Student: The target is a Crp/Fnr family transcriptional regulator from Bacillota: MKEFFSVLLSSPLFAGISEEELAAMLTCLDPRKKDFPQGAFVLRAGDAADAVGLVLSGSVLMIQEDIWGNRNILSGAGQGQTFAAAYACAPGSGLPVSVIAQTPVTVLFLNVSRILHVCPSACAHHSRILRNLLGELAVKNLRLGEKLTHMGQRTTRAKIMSYLSAQAQRLGRYEFDIPFSRQQLADYLAVERSGLSLELGKMKKDGLLDYHKNHFVLKV

The starting minibinder is: GLRMYFKMKDKLLRMLSDLGIDPAQFDEYYDGEGDFSKADDNEAMLREALDFAVEMHKWYFWELGQ

Tutor: Every structure and outcome here is a computed prediction, untested by experiment.

Student: How does changing the binder by Leu19Asp/Glu43Asp/Phe61Gly affect recognition of the target?

Tutor: Predicted recognition suffers badly, so the start remains our working design. Glycine removes a ring that rests on target Leu74, Tyr87, Pro96 and Val97, while Asp43 shortens a side chain that hydrogen-bonds to target His126. The candidate cannot be placed reliably, and no single change can be blamed.

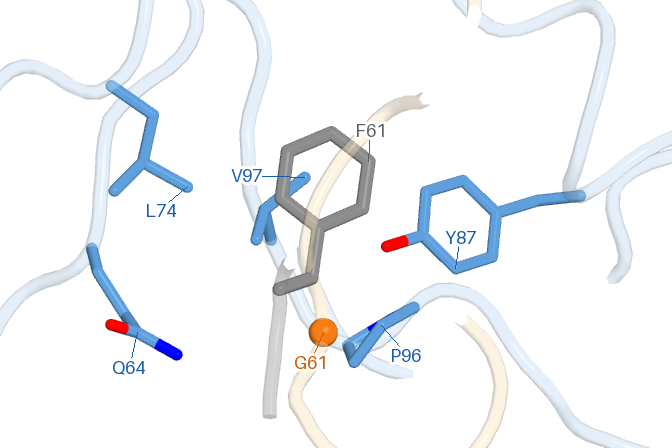
Phe61Gly near target Leu74, Tyr87 and Pro96, with the old side chain gray, the new orange and target residues blue. Dashes in these pictures mark polar contacts in a single prediction; the text goes by what most predictions agree on, which may be fewer bonds.

Student: Is Asp41Tyr/Leu46Trp/Leu50Gly an improvement or a regression?

Tutor: A large predicted regression, with no dependable bound arrangement. Binder Asp41 normally forms a salt bridge with target Arg131, and the two leucines cover target Leu130, Arg131, Leu133 and Leu134. Losing the charge while reshaping that nonpolar surface probably spoils the fit.

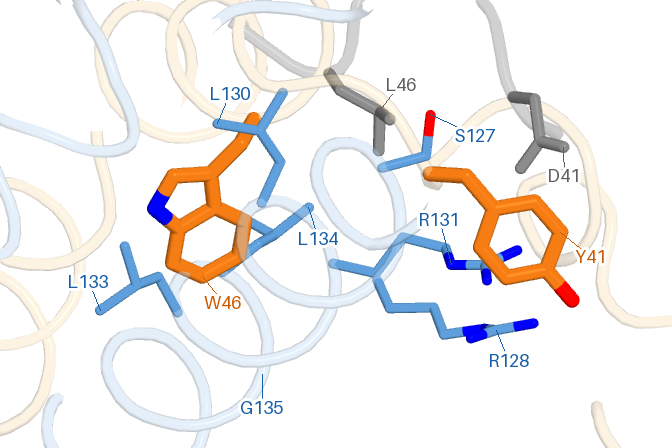
Leu46Trp and Asp41Tyr, overlaid on the earlier pose, near target Leu130 and Arg131.

Student: Would dropping Leu19Ile/Tyr29Leu/Leu64Glu mean missing a better binder?

Tutor: No, predicted binding is about the same. Binder residue 29 trades target Ala166 and Gln169 for Val139, and Glu64 loses the leucine's hold on target Asn72, Leu74, Leu144, Lys147 and Leu148. The contacts don't explain why this costs so little.

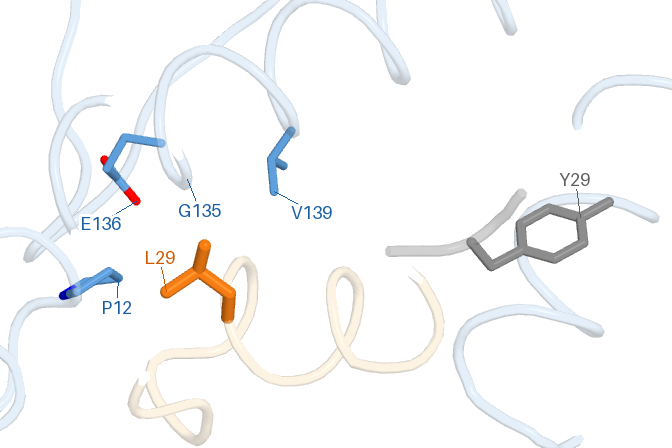
Tyr29Leu near target Val139, with the old binder overlaid on the new pose.

Student: What does Phe61Val do to recognition?

Tutor: It improves greatly in the prediction, and this becomes the working design. Valine, on the binder's second helix, keeps target Leu74 and Pro96 but leaves Tyr87 and Val97. Binder His57 gains a hydrogen bond to target Tyr87, so a smaller nonpolar side chain may let the helix settle better.

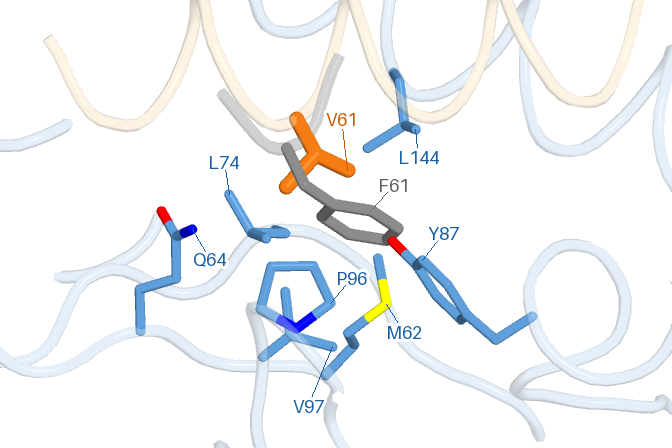
Phe61Val among target Leu74, Tyr87, Pro96 and Val97.

Student: Is Ala49Met a step forward or back?

Tutor: A long step back in predicted binding. Both residues touch target Leu134, and contacts shift elsewhere, with binder Arg47 leaving target Leu130. Perhaps the helix sits too close here to accommodate methionine.

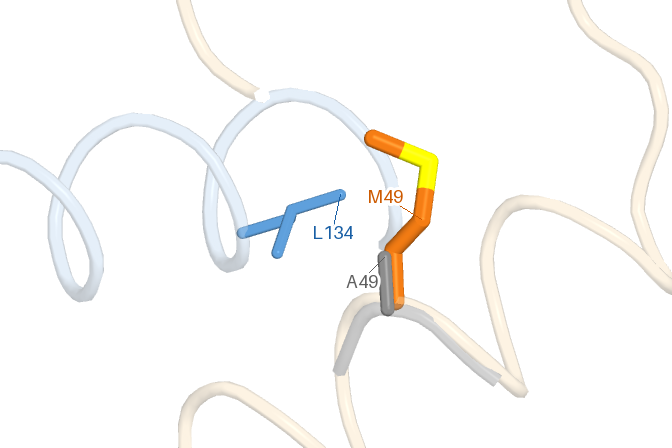
Ala49Met beside target Leu134.

Student: I'm tempted to drop Leu46Met. Would I miss an improvement?

Tutor: No, modelled binding declines. Methionine still meets target Leu130 and Arg131, so the contacts offer no clear cause. Branched leucine may fit better than a more flexible chain.

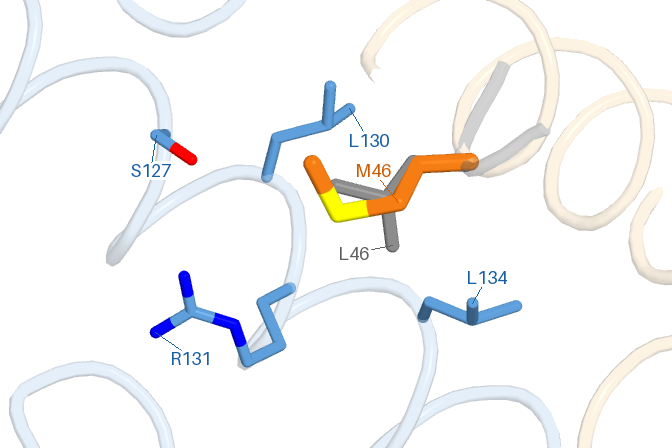
Leu46Met beside target Leu130 and Arg131.

Student: Can you help me understand the effect of Phe26Trp/Glu28Asp/Gly65Ala?

Tutor: Recognition is predicted to suffer. In the binder's loop, Phe26 lies against target Pro12, Asn132 and Gly135, whereas tryptophan lies against Ala138, Val139 and Leu142. The shorter Asp28 loses target Gln81, and residue 65 still only grazes target Gln64. The loop's rearrangement may be the cost.

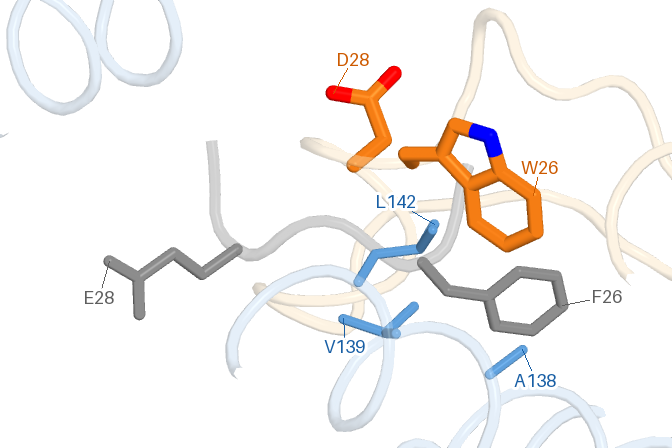
Phe26Trp and Glu28Asp with target Ala138, Val139 and Leu142, the old binder overlaid on the new pose.

Student: Does Leu2Asp/Arg47Ile/His57Trp improve on the working design?

Tutor: No, it is a large predicted regression. Asp2 loses a faint contact with target Leu148, and Ile47 gives up the hydrogen bond to target Leu116's backbone. Trp57 reaches target Met62 but loses the hydrogen bond to Tyr87, and bonds to Asn141 only through backbone. Extra bulk apparently doesn't repay these losses.

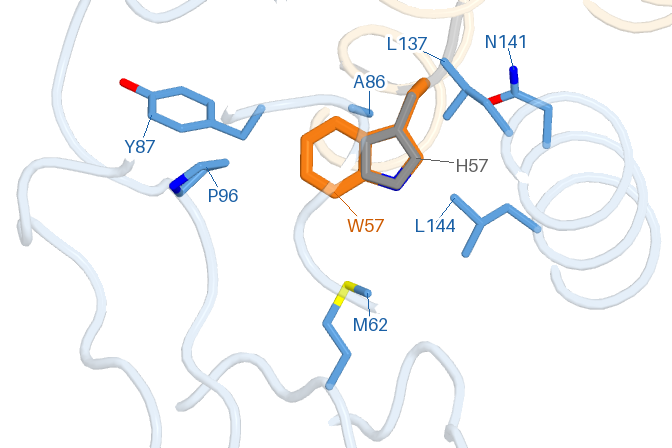
His57Trp among target Met62, Tyr87 and Asn141.

Student: Would I lose a better binder by skipping Leu19Val/Phe26Tyr/Tyr60Leu?

Tutor: Yes, it is expected to bind better and becomes the working design. Tyr26 keeps the phenylalanine's contacts and adds a hydrogen bond to target Asn132, plausibly through its hydroxyl. Val19 gains a backbone hydrogen bond to target Arg131, while Leu60 retains target Asn141 and Leu144 but releases Gly145 and Leu148. Binder Glu28 also pairs with target Arg143. The credit belongs to the set.

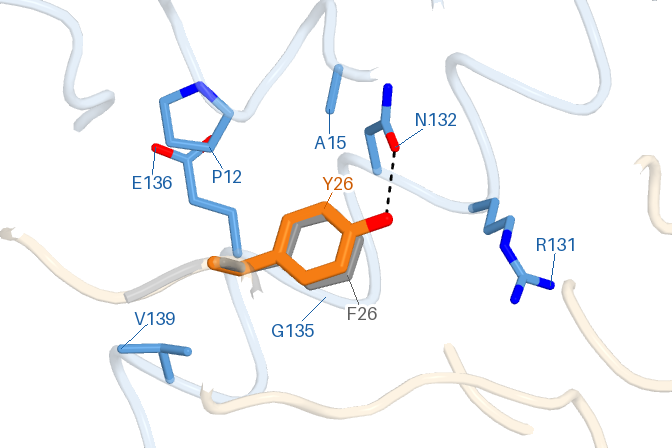
Phe26Tyr beside target Pro12, Asn132 and Gly135.

Student: How does recognition respond to Ala53Ile?

Tutor: It looks essentially unchanged in the prediction, so alanine stays. Isoleucine keeps target Leu137 and Asn141 and adds Leu134, but binder Leu16 loses target Leu134 and Ala138. Gains and losses may cancel.

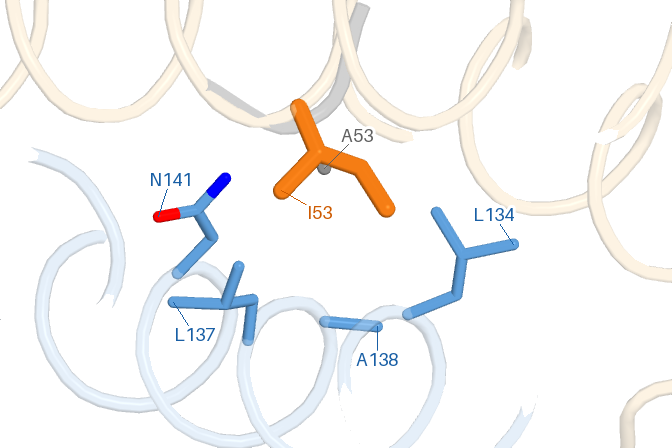
Ala53Ile near target Leu134, Leu137 and Asn141.

Student: Is Leu46Gln/Leu50Tyr/Val54Tyr a gain or a loss?

Tutor: A large predicted loss, leaving no trustworthy placement. The original side chains cover a mostly nonpolar surface including target Ala86, Leu116, Leu130 and Leu134. A polar glutamine and two bulky rings probably suit it poorly.

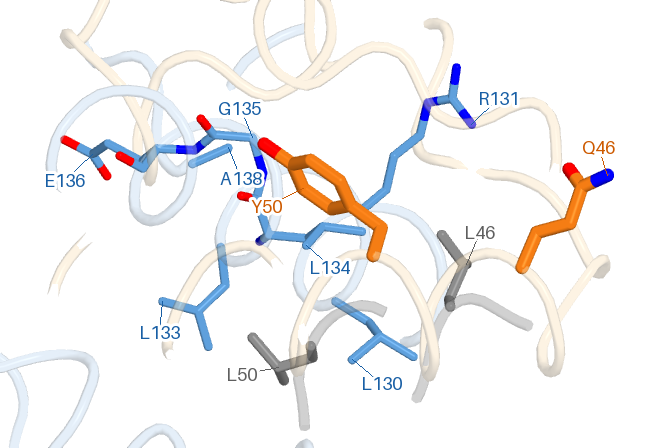
Leu50Tyr and Leu46Gln, overlaid on the earlier pose, near target Leu130, Leu133 and Leu134.

Student: If I discard Tyr26Asn/Tyr30Ile/Ala53His, am I missing anything better?

Tutor: No, computed binding declines. Asn26 loses the ring's packing and its hydrogen bond to target Asn132, and Ile30 leaves target Ser10, Ser11, Pro12 and Ala15. His53 adds target Leu134 and Ala138, but that seemingly cannot make up for a less anchored loop.

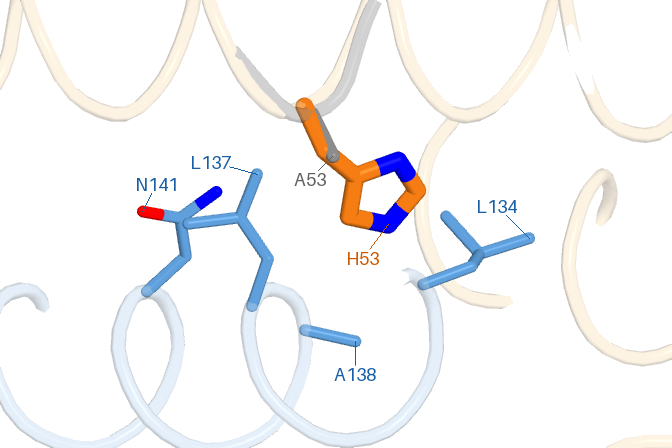
Ala53His near target Leu134, Leu137 and Ala138.

Student: What effect does Val19Leu/His57Gln/Gly65Ser have?

Tutor: Predicted recognition is about level, so the working design stands. Leu19 keeps the backbone hydrogen bond to target Arg131, and Ser65 gains a bond to target Gln64. Gln57 loses target Tyr87 and Leu137 but still hydrogen-bonds to Asn141, suggesting it can fill histidine's polar role.

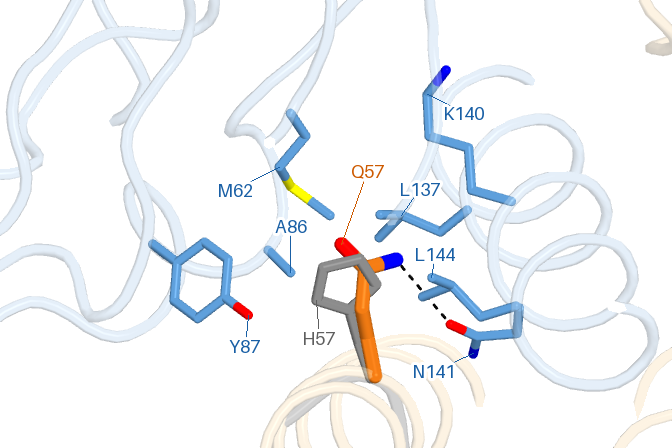
His57Gln among target Ala86, Tyr87 and Asn141.

Student: Is Tyr29Arg/Gly34Ile/Asp40Asn an improvement or a regression?

Tutor: A predicted improvement, and it is carried forward. Ile34 rests on target Pro12 and Ala15, where glycine has no lasting contact. Asn40 trades a salt bridge with target Arg131 for a backbone hydrogen bond. Arg29 keeps target Leu171 but approaches the like charges of Arg170 and Arg173. Binder Asp27 gains salt bridges to target Arg143 and Arg170, possibly offsetting that repulsion, though no change is isolated here.

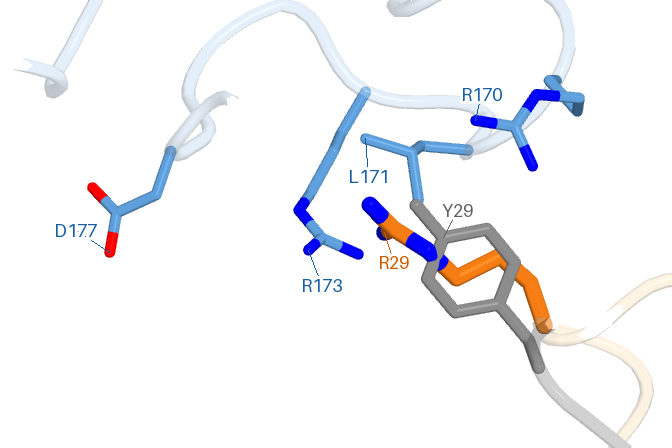
Tyr29Arg near target Arg170, Leu171 and Arg173.

Student: Would leaving out Arg47Lys cost me a better binder?

Tutor: No, it is predicted to perform on par, and arginine stays. Lysine leans on target Leu130 in place of hydrogen bonds to target Leu116 and His126, so those bonds seem replaceable.

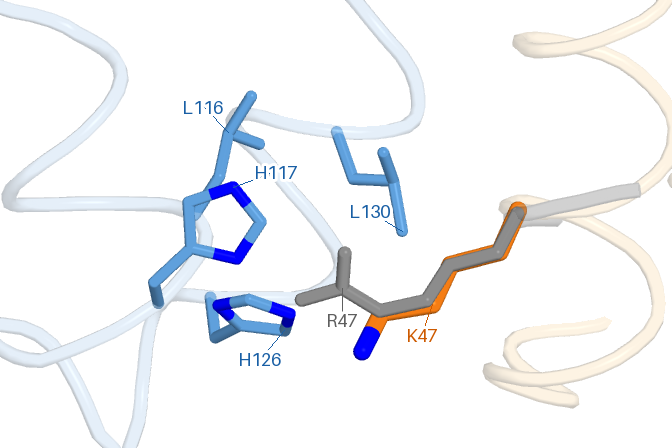
Arg47Lys near target Leu116, His126 and Leu130.

Student: How is recognition affected by Lys9Thr/Leu46Thr/Gly65Thr?

Tutor: It suffers in the prediction. Thr9 only brushes target Leu142, which lysine lies against. Thr46 retains target Leu130 and Arg131, but may fill the space less well. New contacts from Thr65 to target Gln64 and Leu74 don't rescue the candidate.

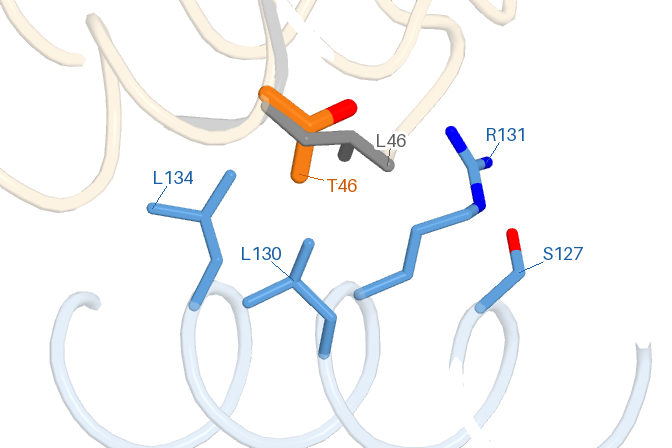
Leu46Thr beside target Leu130 and Arg131.

Student: Which design comes out best overall?

Tutor: The one carrying Leu19Val/Phe26Tyr/Tyr29Arg/Gly34Ile/Asp40Asn/Tyr60Leu/Phe61Val, predicted to bind far better than the start: GLRMYFKMKDKLLRMLSDVGIDPAQYDERYDGEIDFSKANDNEAMLREALDFAVEMHKWLVWELGQ

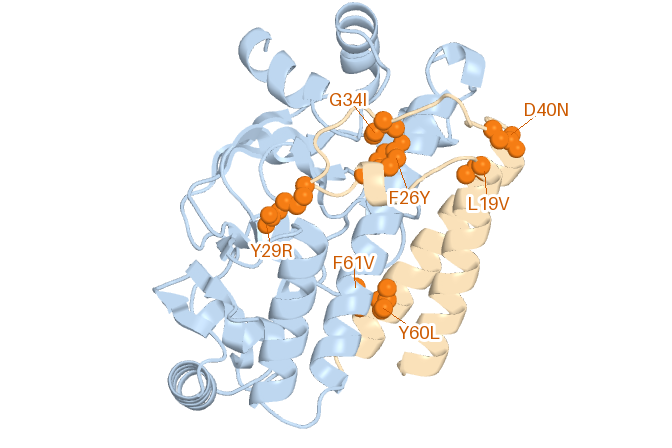
The final complex, with the target pale blue, the binder pale orange and side chains that differ from the start as orange spheres.

Student: So what does this target want from a binder?

Tutor: The predictions favor a second helix with closely fitted nonpolar side chains. That means binder Leu46, a small Ala49 and Leu50 against target Leu130 and Leu134, and valine rather than phenylalanine at 61 against target Leu74 and Pro96. Binder position 57 suits a hydrogen-bonding partner for target Asn141, either histidine or glutamine, while 47 accepts arginine or lysine and 53 alanine or isoleucine.

In the binder's loop, the favored combinations put Tyr26 by target Asn132, Ile34 on target Pro12 and Ala15, and the acidic Asp27 and Asp41 by target arginines. The predictions argue against methionine at binder 46 or 49 and, less certainly because the changes come in groups, against glycine at 50 or 61, tryptophan or asparagine at 26, and bulky rings at 46, 50, 54 or 57.